Interviewer: The target is a C6 domain-containing protein from Strongyloidea: MSTLILLLSFLVYSVNTLPPKGCTSCLMVPVERHPHSGGFEVQKVIDAKGCFTQRLKCRGNKPNADTFVQFNQGSSGFLAHGEQEVKLECTNDGQWQFAHSGSESITVESMACLST

The starting binder is a nanobody: EVQLVESGGGLVQPGRSLTLSCAASGFTFSNAFMGWYRQAPGKQRELVALIYGSRTRYADSVKGRFTISRDNAKNSIYLQMNSLRPEDTALYYCAKLDVKPLGNPLMFYAYWGQGTQVTVSS

The predicted pose of the binder on its target:
């Protein structure tokens, strides 16, 4: 996974230093796959400020299937008609957060994509 | 405070049926977004079924076998589970979904009860 490759590369070049704290220290969020889950694609990307972001696409098993993205064992999430994409941002404290305009931030520790 | 009390779990043989019940209190029940989740050993809790207004939605793994319903007079929802399989073995949670006023996608936060165990085994 890209996060593991980046961590290994960092360790090789930084044997005598700790990994930097901040918005480049997030590890990949665990994504659980369930039997009969939809498709789930995960990409880690660096934004214009040099911070890690993570984009996650959730597709249903059929073209018109509703999709259900869950965070944190189902504590919160999204229901959409058709496929959806979720963007997480790595904070300066090394946490993945989801923020949507007009809503509170969620620290994301795990995710899943469900086809409904 | 939201209170959700599940009942009706048990040990059943494959192919049999079971009905779960959830009694709700502490919120306006009519037209609340409600659902059932389940958590199998070593897995994340996953959505099973939702009911809101006149609409229902089901995870693909249970479509055609499970039916969610609600009774506003009793402040309760139900899950009828037919043709049970060993992979349906899980702790089943009743859920109330607080839905935020977002357009698309529809954002929610979940509240759960304590769960009721369903075990499908010979």

How does it sit?

Designer: Numbering each chain sequentially, its CDR3 loop pairs backbone to backbone with target Ser75, Gly77 and Leu79. Binder Leu47, Leu50 and Phe108 gather around target Phe68, while CDR2 reaches target Asp66. All structures and effects on binding here are computed predictions, not measurements.

Interviewer: The first mutant is L102Y, in CDR3, where leucine only grazes target His100 and Ser101. Tell me plainly whether it helps or harms binding.

Designer: Neither, really, in the prediction. Tyrosine finds no steady contact, so the starting design remains the running best.

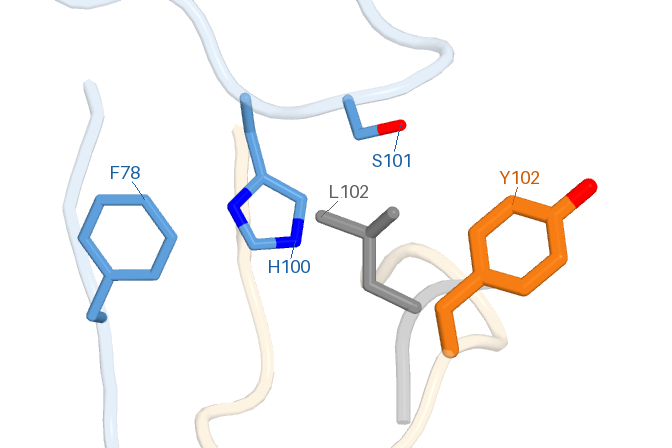
L102Y is shown near target Phe78, His100 and Ser101, with the old side chain gray, the new orange and target residues blue. Each close-up shows one of several predicted models, with close polar atoms joined by dashes; only those that persist from model to model count as bonds in the text.

Interviewer: R57L replaces a CDR2 arginine that forms a salt bridge with target Asp66. Is this a stronger or weaker binder?

Designer: Stronger, as modelled, and it becomes the running best. Leu57 rests against target Ser115 and Thr116, while binder Tyr52 and Arg55 take up Asp66. The leucine seems to add packing without leaving that acid unpartnered.

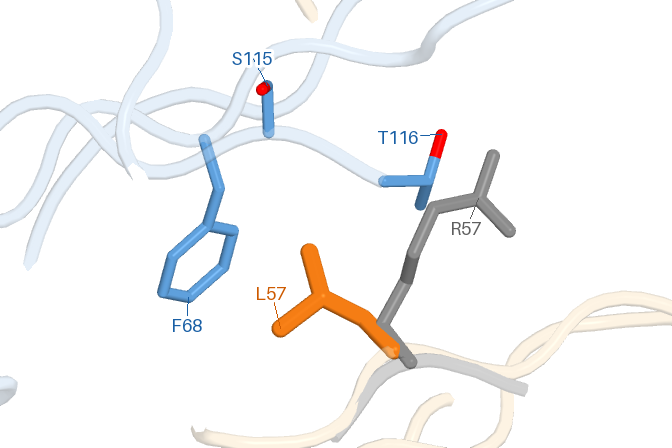
R57L is shown with target Phe68, Ser115 and Thr116, the old binder overlaid on the new pose.

Interviewer: Y52D comes with L57I. Tyr52 hydrogen-bonds to target Asp66 and touches Leu79; Leu57 meets target Ser115 and Thr116. What would you expect for binding?

Designer: Probably weakening. Asp52 has no stable contact, and Ile57 keeps only target Thr116. Swapping a hydrogen-bond donor for an acid near Asp66 may hurt, though neither replacement is isolated.

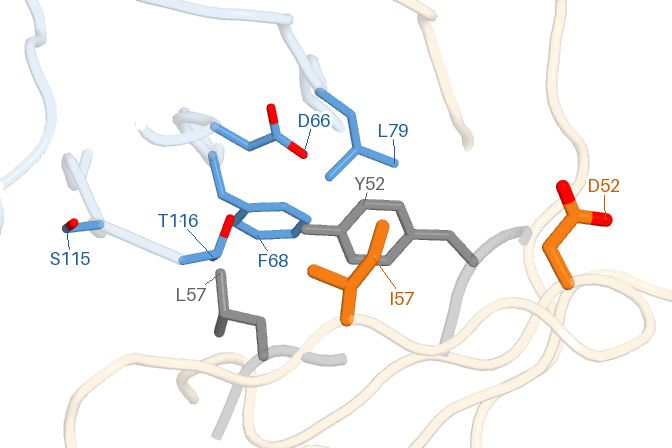
Y52D and L57I appear with target Asp66, Leu79, Ser115 and Thr116.

Interviewer: L50W and L106M change a CDR2 contact with target Phe68 and a CDR3 backbone partner of target Leu79. Do they sacrifice binding strength?

Designer: Yes, predicted strength drops. Both contacts survive, and Met106 adds packing against Leu79, but binder Tyr52 and Arg55 stop packing against target Asp66. The bulky tryptophan may shift CDR2.

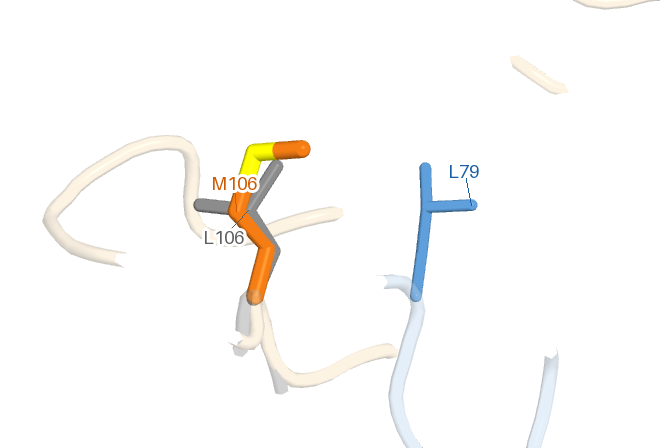
L106M appears beside target Leu79.

Interviewer: R55E reverses the charge of a CDR2 residue salt-bridged to target Asp66. Does it compromise binding?

Designer: Yes, the prediction is worse than the running best. Glu55 lies close to Asp66, so attraction probably turns into repulsion.

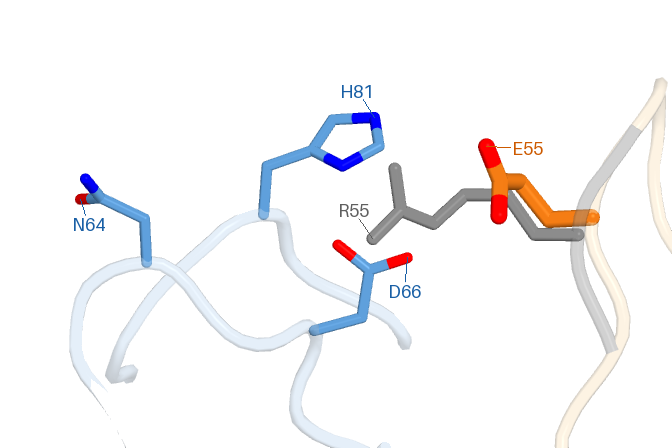
R55E is drawn with target Asn64, Asp66 and His81.

Interviewer: Take L57S with F108T. Leu57 touches target Ser115 and Thr116. Phe108, in CDR3, lies against target Phe68 and Ser76 through Phe78, bonding to the Gly77 backbone. Does binding improve?

Designer: No, it is predicted to be far worse. The binder cannot be placed reliably, so there are no new contacts to read. Both replacements remove hydrophobic bulk, and either could be responsible.

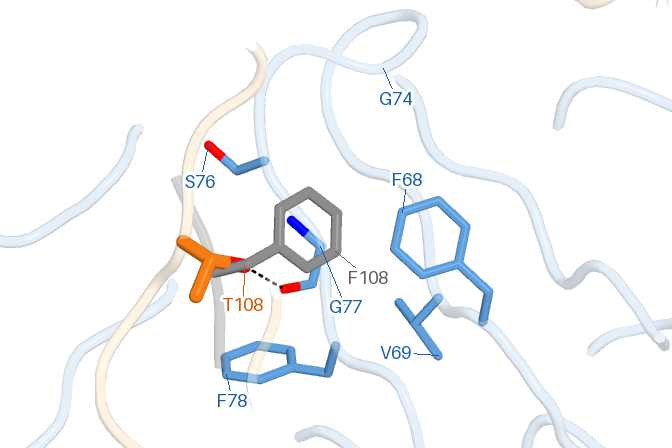
F108T is drawn with target Phe68, Ser76, Gly77 and Phe78.

Interviewer: F108Q alone changes that ring lying between target Phe68 and the paired strand. Does it help or harm?

Designer: It harms predicted binding greatly, leaving no trustworthy pose. Glutamine has some length, but presumably cannot stand in for a flat, nonpolar face.

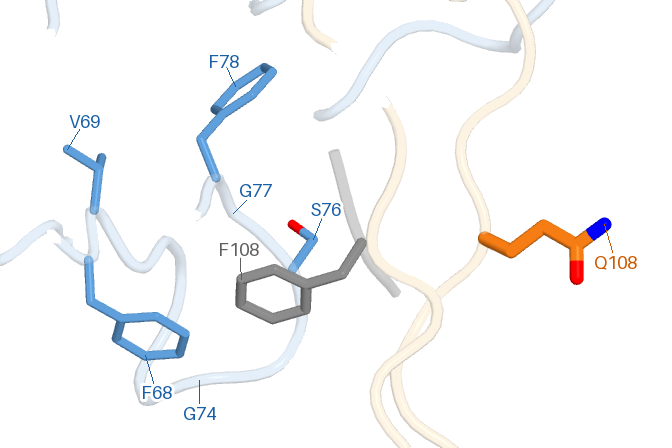
F108Q is overlaid on the earlier pose, near target Phe68, Gly77 and Phe78.

Interviewer: R55F puts a ring in place of the arginine paired with target Asp66. Stronger or weaker than the running best?

Designer: Much weaker, as computed. Phe55 lies against target Phe68 and Thr116 instead, and binder Leu50 loses Phe68. Together with R55E, this suggests the positive charge matters here.

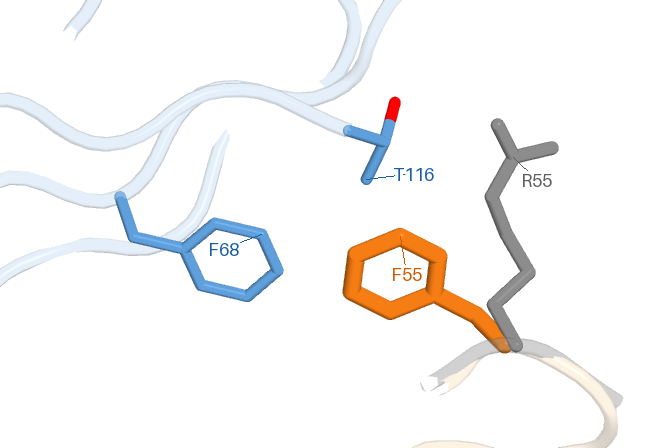
R55F appears with target Phe68 and Thr116, the old binder overlaid on the new pose.

Interviewer: F33L alters a CDR1 residue resting on target Leu79. What should that do to binding strength?

Designer: Probably nothing, by the prediction. Leu33 still reaches Leu79, so a smaller hydrophobic side chain appears sufficient. The running best keeps phenylalanine.

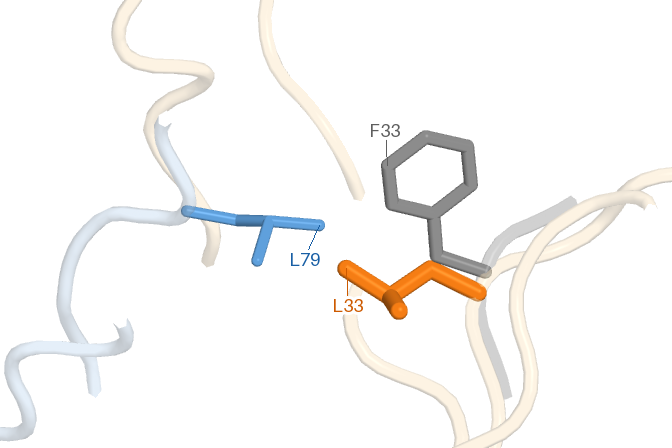
F33L is shown beside target Leu79.

Interviewer: F108N replaces the ring against target Phe68 and Ser76 through Phe78. Is strength sacrificed?

Designer: Yes, a large loss is predicted, and the placement becomes uncertain. Like glutamine, this polar amide probably cannot supply the ring's packing.

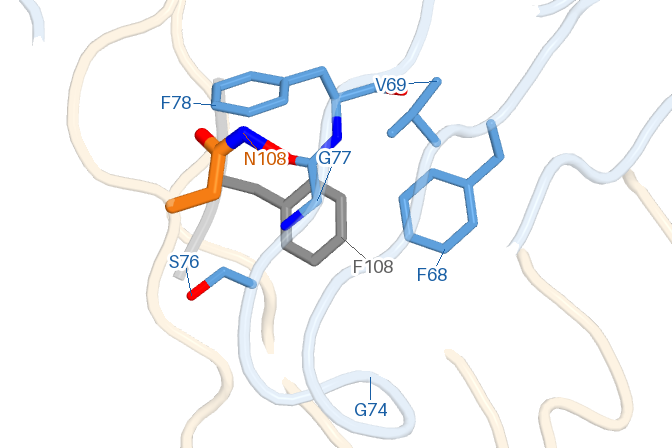
F108N is shown among target Phe68, Ser76, Gly77 and Phe78.

Interviewer: Y52V comes with A110L. Tyr52 contacts target Asp66 and Leu79; Ala110, in CDR3, touches target Ser75 and pairs with its backbone. Is binding compromised?

Designer: Yes, severely, as modelled. Val52 loses the Asp66 hydrogen bond and hardly reaches Leu79. Leu110 keeps Ser75 and adds target Gly74, which binder Trp112 loses. The missing bond, crowding at 110, or both could explain it.

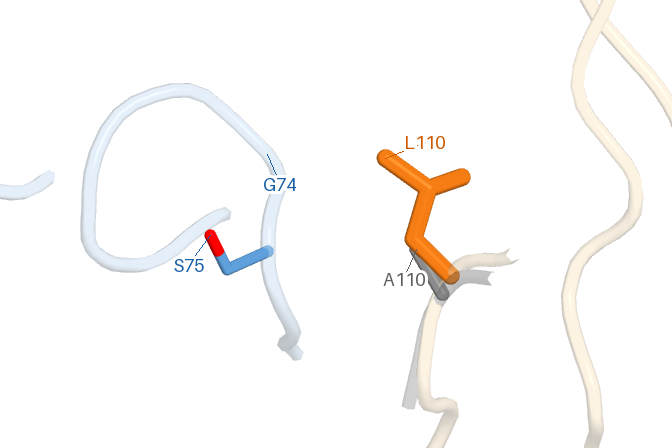
A110L appears with target Gly74 and Ser75.

Interviewer: Now L102Y with P105S, both in CDR3. Leu102 has no steady partner, and Pro105 touches target Phe78, Ala80 and Gln84. Does binding improve?

Designer: Yes, in the prediction, and both join R57L in the running best. Tyr102 settles against target Phe78, Phe98 and His100, while Ser105 keeps only Ala80. L102Y was neutral in the starting design, so removing the rigid proline may let the ring reach this patch. No mutant tests P105S alone.

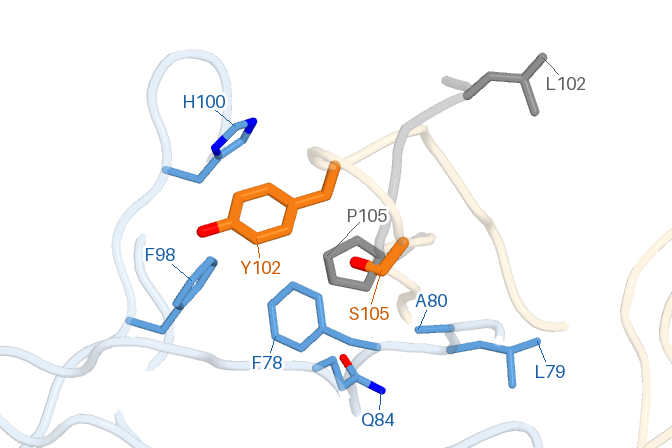
L102Y and P105S appear with target Phe78, Ala80, Phe98 and His100.

Interviewer: A110T changes the alanine paired with target Ser75. Plainly, does it help or harm?

Designer: It helps predicted binding and is carried forward. Thr110 preserves the pairing and adds hydrogen bonds to the backbone of target Gly74 and Ser75. A small side chain with a hydroxyl seems well suited to that exposed backbone. Binder Tyr37 also gains a bond to target Gln70.

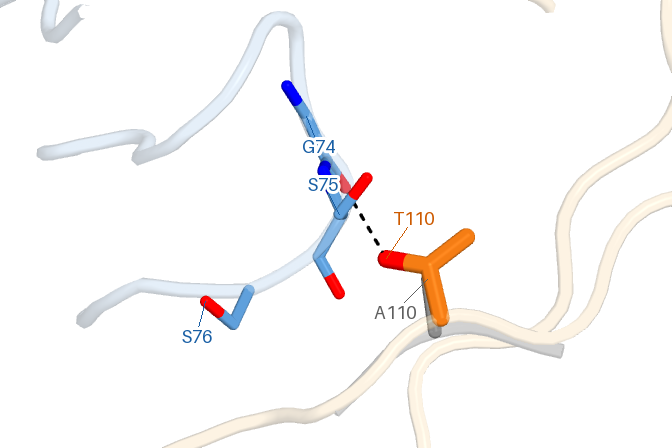
A110T is drawn with target Gly74, Ser75 and Ser76.

Interviewer: L106V and F108H change the backbone partner of target Leu79 and the ring on target Phe68 and Phe78. Stronger or weaker?

Designer: Far weaker, by the prediction. Both backbone pairings persist, and His108 still meets Phe68 but loses Phe78. The other mutants at 108 make the smaller, more polar ring my suspect, although valine may contribute.

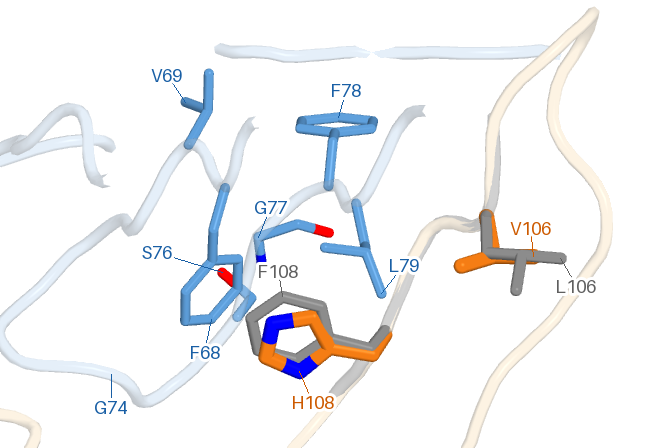
L106V and F108H are drawn with target Phe68, Gly77, Phe78 and Leu79.

Interviewer: Y102W enlarges the ring touching target Phe78, Phe98 and His100. What effect on binding would you expect?

Designer: Probably none. Tryptophan meets the same residues, and its extra surface apparently adds little. Tyr102 stays.

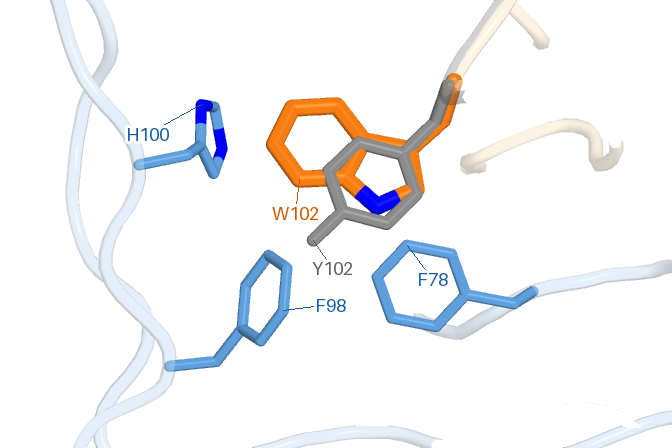
Y102W is shown against target Phe78, Phe98 and His100.

Interviewer: T110Y replaces the threonine hydrogen-bonded to target Gly74 and Ser75. Does it sacrifice strength?

Designer: Yes, a great deal, as computed. Tyr110 lies along target Gly74 through Ser76, but the hydrogen bonds disappear, including the backbone pairing. The ring is probably too big to let the strands close up.

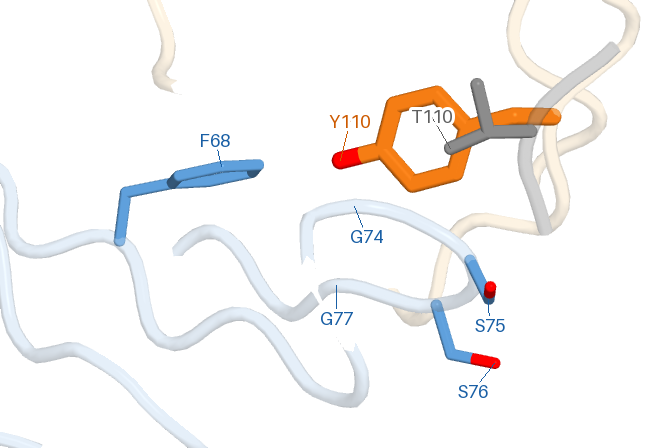
T110Y appears near target Gly74, Ser75 and Ser76.

Interviewer: F108L comes with Y109W. Phe108 covers target Phe68 and Ser76 through Phe78; neighboring Tyr109 touches target Ser76 and Ile106. Do they compromise binding?

Designer: Yes, modelled binding is worse. Leu108 retains target Phe68 and Gly77, and Trp109 only target Ile106. Thinner packing along the strand is a plausible cause, but I cannot divide it between the replacements.

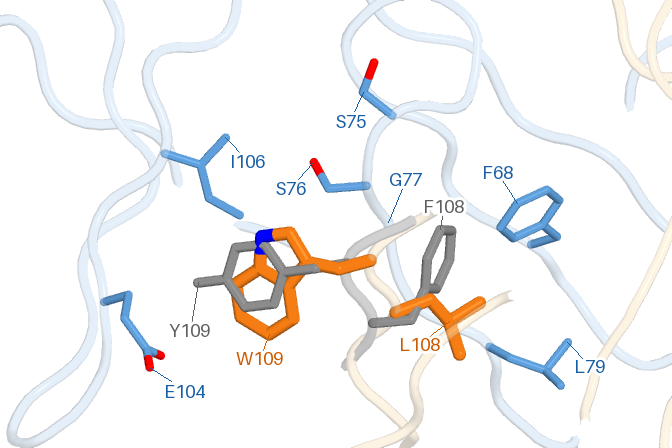
F108L and Y109W appear with target Phe68, Ser76, Gly77 and Ile106.

Interviewer: Consider L57F with Y109K. Leu57 rests on target Ser115 and Thr116, and Tyr109 on target Ser76 and Ile106. Does binding improve?

Designer: No, the prediction is roughly neutral, and neither is kept. Phe57 adds target Phe68, which binder Leu47, Leu97 and Phe108 lose, while Lys109 only brushes the target. Both may be tolerated, or a gain may offset a loss.

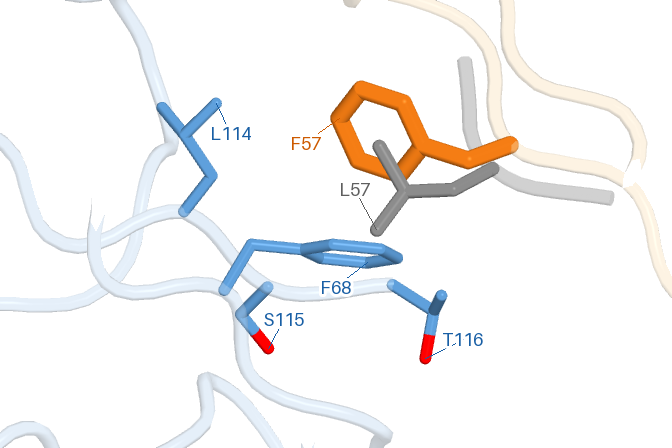
L57F is drawn with target Phe68, Ser115 and Thr116.

Interviewer: L106E puts an acid where leucine pairs with the backbone of target Leu79. Does it help or harm?

Designer: Neither, really, as modelled, so leucine stays. Glu106 makes the same backbone bond, which probably depends little on the side chain.

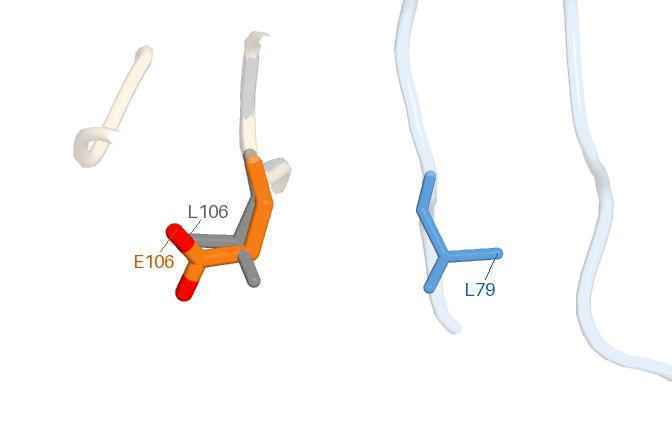
L106E is shown beside target Leu79.

Interviewer: Which design comes out best overall?

Designer: The one carrying R57L, L102Y, P105S and A110T. It is predicted to bind far better than the start, with a confidently modelled interface.

Its sequence is: EVQLVESGGGLVQPGRSLTLSCAASGFTFSNAFMGWYRQAPGKQRELVALIYGSRTLYADSVKGRFTISRDNAKNSIYLQMNSLRPEDTALYYCAKLDVKPYGNSLMFYTYWGQGTQVTVSS

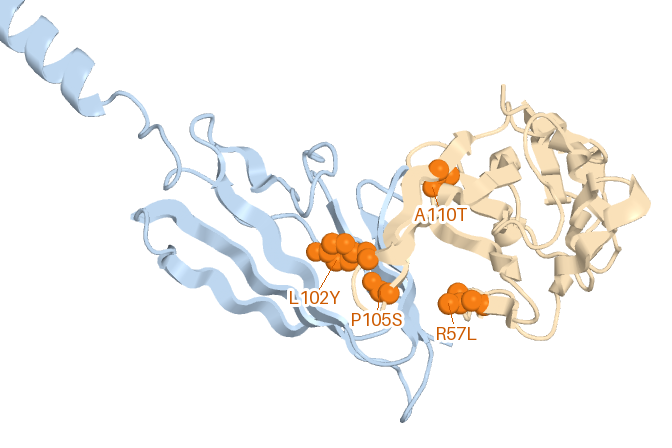
The whole final complex shows the target in pale blue and the binder in pale orange, with side chains that differ from the start as orange spheres.

Interviewer: What does this target want from a binder?

Designer: The predictions favor a CDR3 whose backbone at 106, 108 and 110 pairs with the target strand from Ser75 to Leu79. On the binder, they favor phenylalanine at 108, against target Phe68 and Phe78, and a small hydrogen-bonding threonine at 110. With serine at 105, either tyrosine or tryptophan at 102 can cover the target's aromatic patch.

In CDR2, they favor Tyr52 and a positive Arg55 facing target Asp66, with leucine at 57 against target Ser115 and Thr116. Binder positions 33 and 106 look more forgiving, accepting leucine and glutamate respectively.

They argue against polar replacements at 108, bulk at 110 and giving up the charge at 55. Removing Tyr52 also looks risky, though that evidence comes only from paired replacements.